Designing a minibinder for a bacterial Mrr-like N-terminal domain protein

The target is a bacterial restriction system protein containing an Mrr-like N-terminal domain.

Target sequence: MTIPDYQTFMLPFLRILGDEKEHTLKEIYEKLANLFELTDEEREELLPSGPIKYKNRISWAQTYLKKAGLLESAGRGKFYITQRGIDVLNEHPDKIDVNYLERYKEFQEFHGTDNSSSQNEDDYSLPRSIETNLSPEENLYKSYQDVRKGLI

Starting binder: NPLTETERGVAEFDRAADAILQGPIRGMRVAKRAGSRELMRQVQDEADRRHSALVDRYLAEADAEEAAQ

The two are predicted to dock like this:
């Protein structure tokens, strides 16, 4: 009795677009809620941050699929599958997740890959934190502030 | 102007999403390496809040455009 995570929504989302027609996000919310048999309670469940949970997770799936080039916006809240998306469906994958999407350069540029061990600039690595004379608690707080700067 | 209003609206959403979401995604990687469950929760909550606000704005703009026709 749990709402699927956003990665679980990716393949079913893309399959709905397989008719190569324009679709809206509102339409996809309803179709995926029905496909996964979400209860009325699950459809009303909120994230701790406030948004409706299942809609938020489906919307993250859309964003990631779009950045990977598997769908494209047509404006006015409409979008459609790309040829790359069609090629993915024709491969009959068991799932689409972040690891799958890392195959696409556009997604790597958006997501920032951890697969590149040679990239270390602007990384917020804890062992390379700012001061060696800080207590463990102070170093954790500093790392938290660095994350918040990246969020703002 | 080679872009229609619809194409311009899509481009604006994409730029806003990139500008706002890149930081939270990087922050989740930092929090994961640090092994901090609390930091992960805070970063995820902020990312979800920002993302839903972008989506809500995009959908509201689409509804307003449709109603104006």
């Amino acid at each position: 009795m749990t709402i699927p995570d956003y990665q679980t929504f990716m393949l079913p989302f893309l399959r709905i677009l397989g008719d190569e027609k324009e679709h809206t996000l509102k339409e996809i919310y309803e179709k995926l809620a029905n496909l996964f048999e979400l209860t009325d309670e699950e459809r009303e469940e909120l994230l701790p941050s406030g948004p409706i949970k299942y809609k938020n997770r489906i919307s993250w799936a859309q964003t990631y699929l779009k950045k990977a080039g598997l769908l494209e916006s047509a404006g006015r809240g409409k979008f459609y599958i790309t040829q790359r998306g069609i090629d993915v469906l024709n491969e009959h994958p068991d799932k689409i997740d972040v690891n799958y999407l890392e195959r696409y350069k556009e997604f790597q540029e958006f997501h920032g890959t951890d697969n590149s061990s040679s990239q270390n600039e602007d990384d917020y690595s804890l062992p390379r934190s700012i001061e060696t004379n800080l207590s463990p608690e102070e170093n954790l707080y500093k790392s938290y502030q660095d994350v918040r700067k990246g969020l703002i | 102007n080679p872009l229609t209003e619809t194409e311009r609206g899509v481009a604006e959403f994409d730029r806003a999403a990139d500008a706002i979401l890149q930081g939270p995604i990087r922050g989740m990687r930092v929090a994961k390496r640090a092994g901090s469950r609390e930091l992960m929760r805070q970063v995820q909550d902020e990312a979800d809040r920002r993302h839903s606000a972008l989506v809500d704005r995009y959908l509201a703009e689409a509804d307003a455009e449709e109603a104006a026709q």

All structures and binding effects described here come from computed models of the complex, not from measurements.

1. The mutant combining V10A, D48N and Q69R is a poorer predicted binder than the starting design, which remains the parent. In the parent, V10 rests on target S73, Q69 hydrogen-bonds to target R76, and D48, in helix 2, hydrogen-bonds to target N56 and W60. The mutant cannot be placed reliably. Shrinking the valine, neutralizing the aspartate or setting one arginine against another could each contribute.

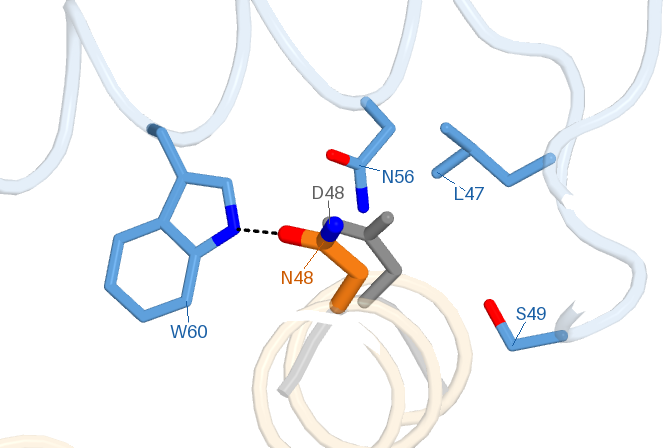
D48N with target L47, S49, N56 and W60, showing the old side chain in gray, the new one in orange and the target in blue. Each close-up shows one of several predicted models, with close polar atoms joined by dashes; the text counts only contacts that most of the models share.

2. With S52F, computed binding goes down. The parent's small helix 2 serine sits against target P51 and hydrogen-bonds to target N56. Phenylalanine has no hydroxyl and probably needs more room than this spot offers, though the mutant's placement is too uncertain to show a clash.

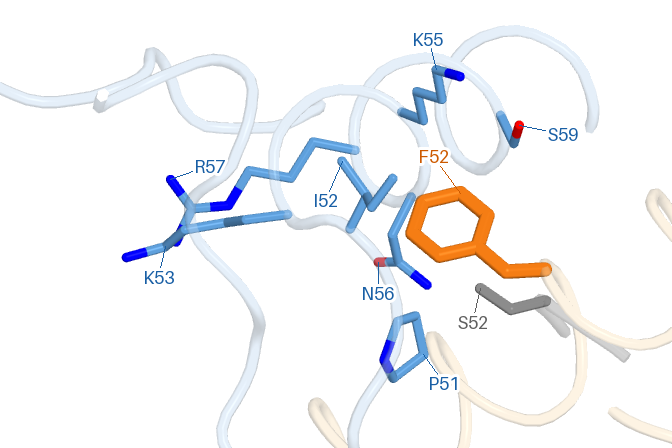
S52F overlaid on the parent's pose, near target P51 and N56.

3. Together, R29M, R33F and E65V reduce predicted binding sharply. In the parent's helix 1, R29 bonds to the backbone of target G112 and pairs with target D123, while R33 only grazes target Y124. In helix 2, E65 forms a salt bridge with target R76. Hydrophobic side chains cannot preserve those polar interactions, but no dependable complex emerges to single out a cause.

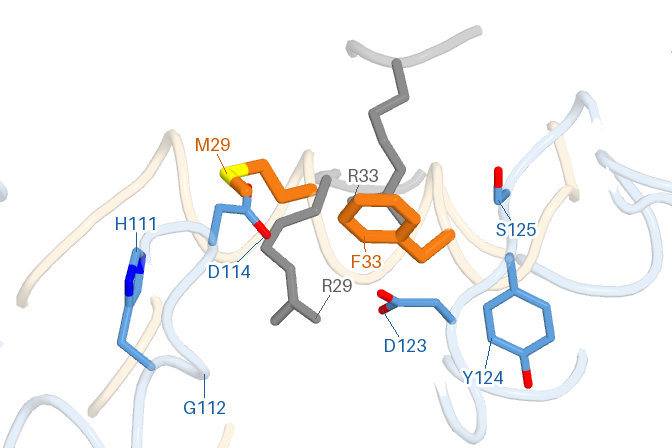
R29M and R33F overlaid on the parent's pose, near target G112, D123 and Y124.

4. Q22R with S36D gives a better predicted binder, which becomes the parent. Binder residue 22 only brushes target F110 before and after. In the loop between the binder's helices, S36 hardly reaches target L140, whereas D36 packs against and hydrogen-bonds to target Y144 and forms a salt bridge with target R148. The binder shifts, bringing its V30 onto target S143 and Y144 and its A34 onto Y144. The aspartate looks the likelier contributor, although it is not tested alone.

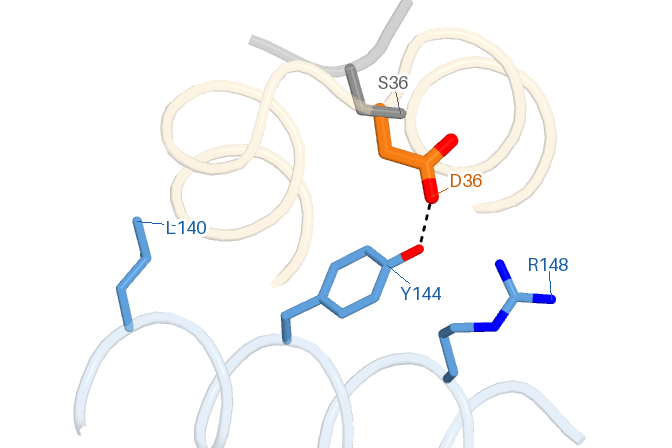
S36D with target L140, Y144 and R148.

5. The predicted effect of E46Y is negative. The parent's helix 2 glutamate lies against target L151, but the tyrosine finds no lasting partner. The binder moves, and its V30 loses contact with target S143, Y144 and V147. The ring may be hard to accommodate without disturbing this neighboring patch.

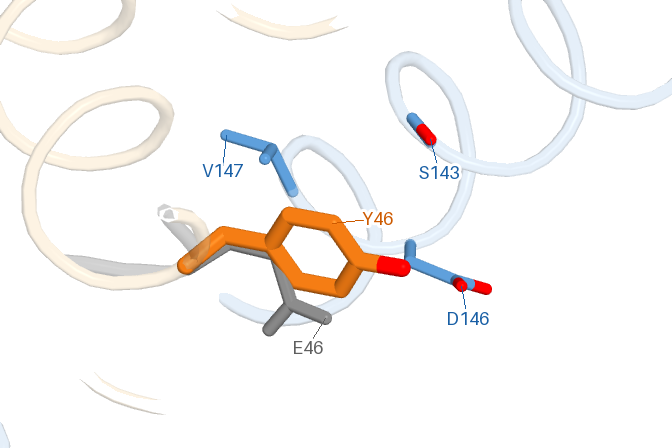
E46Y, with the parent overlaid on the mutant's pose, near target S143, D146 and V147.

6. F13Y improves predicted binding and is carried forward. This helix 1 position is marginal to the interface: phenylalanine skims target T63 and K66, and tyrosine skims target Q62 and T63. A hydroxyl may suit those polar neighbors, but the contacts do not explain the gain.

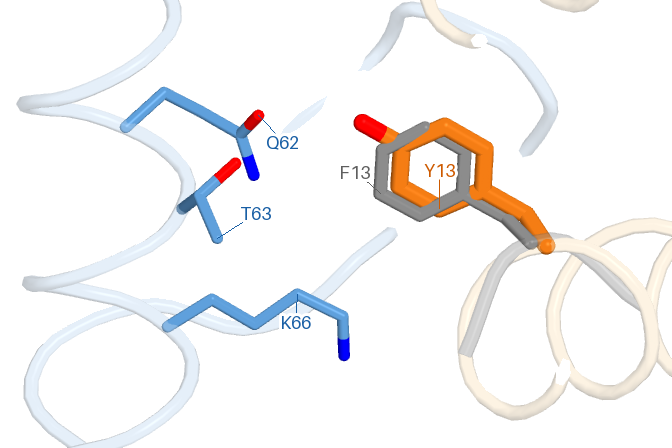
F13Y with target Q62, T63 and K66.

7. Computed binding goes up greatly with A11L, D14T and P24Y, all in helix 1, and this mutant becomes the parent. Binder residue 11 makes no consistent target contact in either form. T14 hydrogen-bonds to target K66 in place of the aspartate's salt bridge, and Y24 lightly touches target Y64, where proline grazed target I152. Elsewhere, binder I20 settles on target W60, binder L21 on target Y64, and binder E5 gains a backbone hydrogen bond to target R76. Removing a proline may let the helix seat better, but the replacements cannot be credited separately.

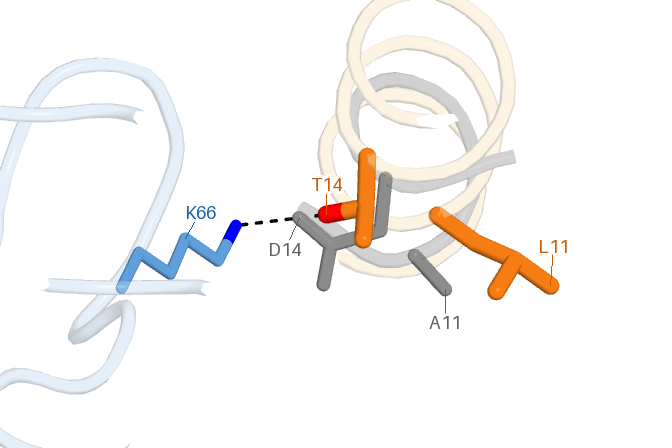
D14T and A11L with target K66.

8. The reversion R22Q leaves predicted binding essentially unchanged, so the parent keeps R22. Both side chains now lie against target F110, and the mutant adds contact between binder E46 and target I152. The positive charge appears dispensable here, which supports the reading that S36D mattered more in mutant 4.

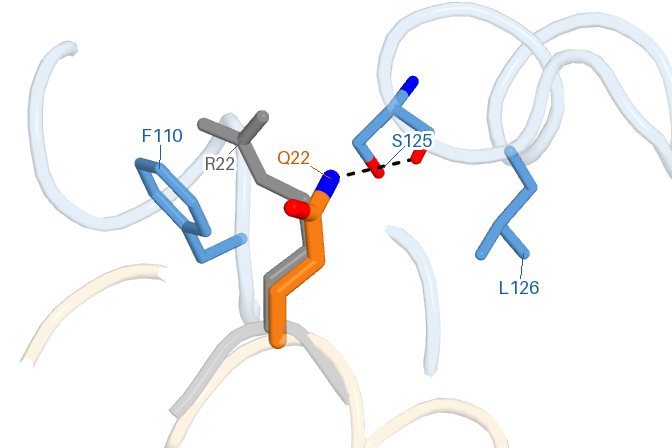
R22Q with target F110, S125 and L126.

9. R49F makes no real difference to computed binding and is not adopted. From helix 2, arginine and phenylalanine alike only just reach target S49 and P51. An aromatic ring presumably gains little where it has so little surface to cover.

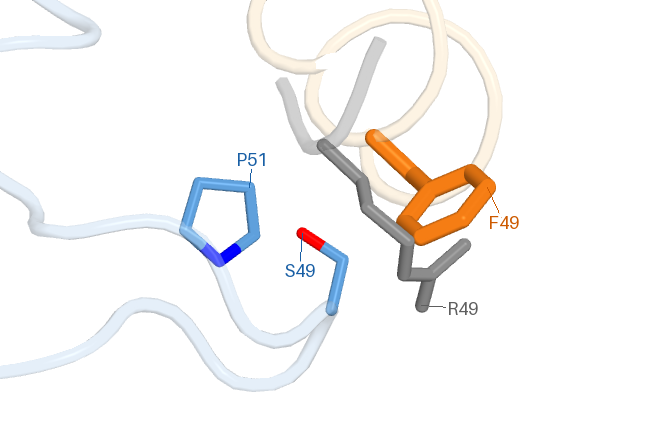
R49F with target S49 and P51.

10. D18Q makes a much poorer predicted binder. In the parent, this helix 1 aspartate forms a salt bridge with target K67 and lies against target F110. Glutamine still touches both but cannot supply the charge. The binder shifts, and its E61, far away in helix 2, loses a salt bridge with target R76. Since this is a single replacement, it strongly suggests that the pairing with K67 helps position the whole binder.

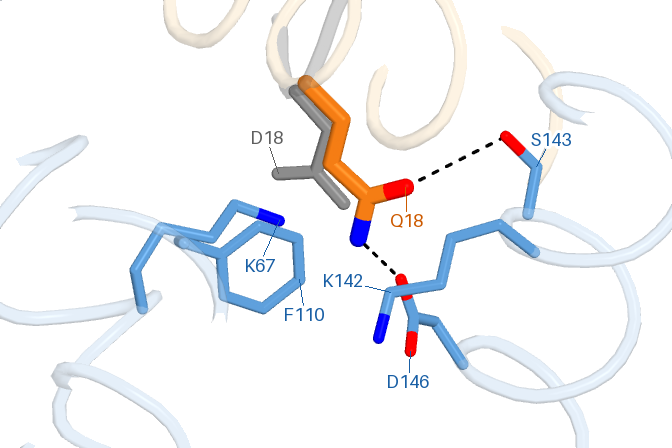
D18Q, with the parent overlaid on the mutant's pose, near target K67 and F110.

11. Predicted binding holds level with the reversion Y13F, and the parent retains its tyrosine. Y13 brushes target Q62 and T63, while phenylalanine makes no persistent contact. The advantage seen in mutant 6 may therefore depend on the surrounding sequence, and the hydroxyl seems unnecessary in this parent.

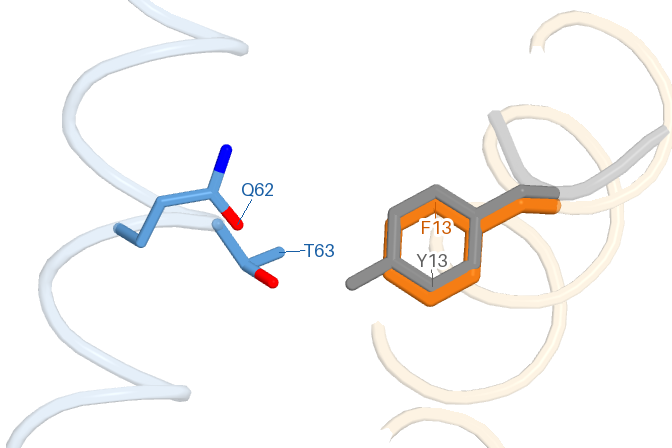
Y13F with target Q62 and T63.

12. Pairing V10L with D18I has a strongly negative predicted effect, and the complex is no longer well defined. The parent's V10 sits on target G75, where leucine might be crowded. Isoleucine at binder position 18 removes the charge facing target K67. Given mutant 10, that loss could be enough, so the effect of L10 remains unknown.

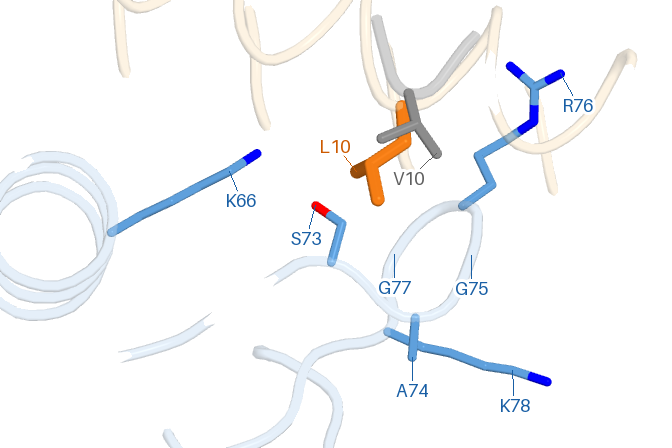
V10L overlaid on the parent's pose, near target S73, G75 and R76.

13. Computed binding drops steeply with H51Y and D63W, both in helix 2. The parent's H51 lies against target S59 and W60 and hydrogen-bonds to target T63, while its D63 forms a salt bridge with target K26. The longer tyrosine may not fit the histidine's site, and tryptophan gives up the charge pair. Without a trustworthy model of the mutant complex, either could be responsible.

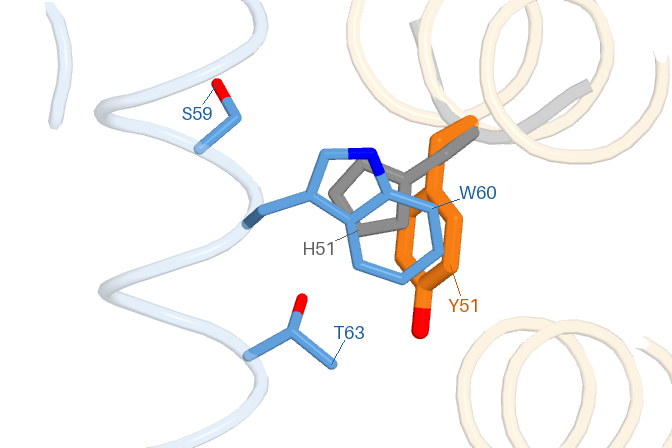
H51Y overlaid on the parent's pose, near target S59, W60 and T63.

14. R29M with A62S is about as good a predicted binder as the parent, which stays in place. Binder R29 bonds to the backbone of target H111 and rests on target E121, whereas methionine simply touches target D123. Binder S62 keeps the alanine's packing against target R76 and adds a hydrogen bond to its backbone. A loss and a gain may cancel, or both may be minor. This tolerance of M29 casts some suspicion on R33F or E65V in mutant 3, although that mutant had a different parent.

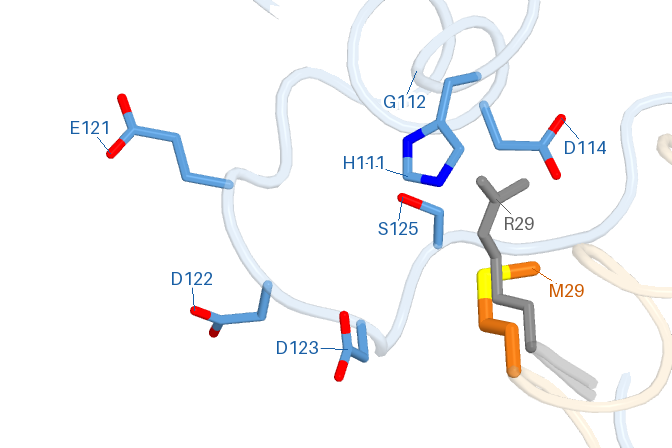
R29M with target H111, E121 and D123.

15. E5P has a neutral predicted effect and is not kept. At the start of helix 1, where proline is usually tolerated, the backbone hydrogen bond to target R76 survives while the salt bridge disappears. Binder E46 and R50 also pick up contact with target I152, which might offset the loss.

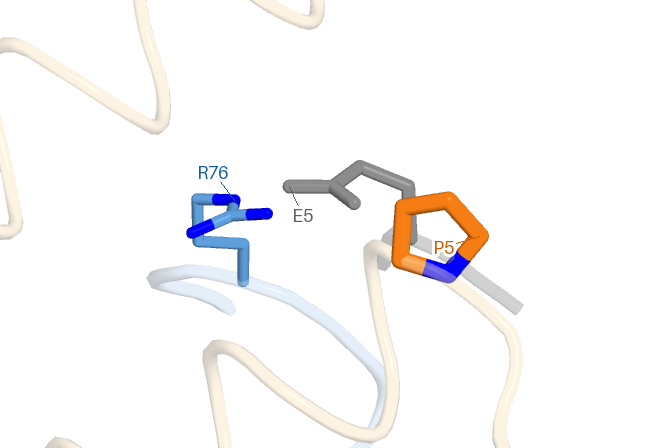
E5P with target R76.

16. With E5L and R49A, computed binding again stays about the same. Binder L5 retains the backbone hydrogen bond to target R76 without the salt bridge, and A49 grazes target S49 and P51 as arginine did. Binder I20 loses contact with target W60, and binder D45 with target S49, at no evident net cost. Together with mutants 9 and 15, this suggests that side-chain identity matters little at binder positions 5 and 49.

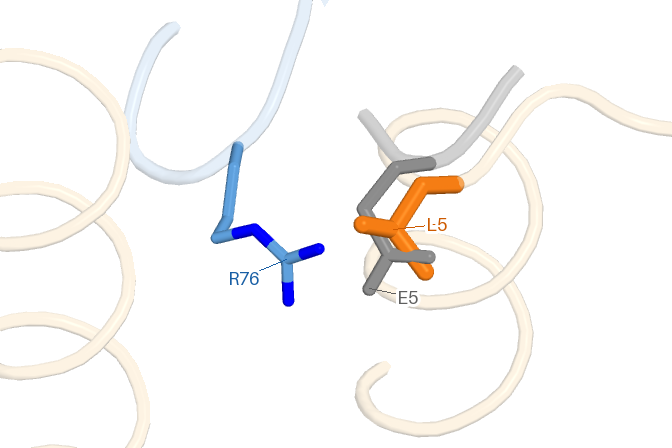
E5L with target R76.

The best design is mutant 7, which carries A11L, F13Y, D14T, Q22R, P24Y and S36D. It is a far better predicted binder than the start, and its interface is modelled with confidence.

Final binder: NPLTETERGVLEYTRAADAILRGYIRGMRVAKRAGDRELMRQVQDEADRRHSALVDRYLAEADAEEAAQ

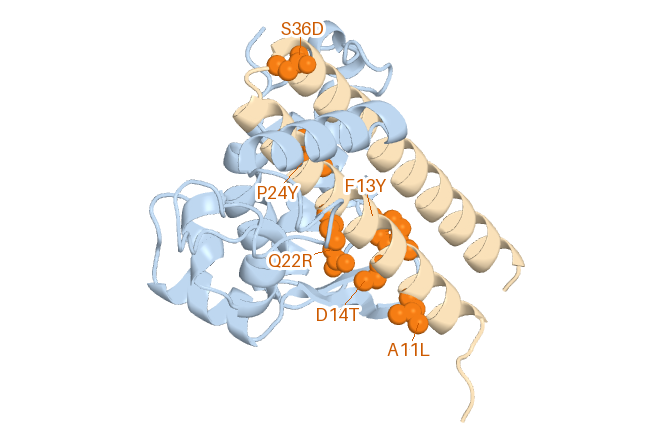
The final complex, with the target in pale blue, the binder in pale orange and side chains that differ from the start as orange spheres.

Against this target, the predictions favor well-placed acidic side chains around a nonpolar core. The clearest preference is for a negative charge at binder position 18, facing target K67. Binder D36 pairs with target R148, D63 with target K26, and E61 and E65 with target R76, though none is tested alone. At binder position 14, a neutral hydrogen-bonding threonine is compatible with target K66.

The favored model packs hydrophobic binder residues against the target's aromatics: I20 and L21 on W60, L21 on Y64, I25 on F110 and H111, and V30, A34 and L39 around Y144. Helix 2 adds compact polar side chains, with binder D48, H51 and S52 hydrogen-bonding to target N56, W60 and T63.

The predictions argue against neutralizing binder D18 or putting aromatic rings at binder positions 46 and 52. Replacing binder V10, D48, H51, D63 or E65 also calls for caution, although that evidence comes only from combined replacements. Binder positions 5, 13, 22 and 49, and probably 29, tolerate the alternatives tried in the best design and look the freest to vary.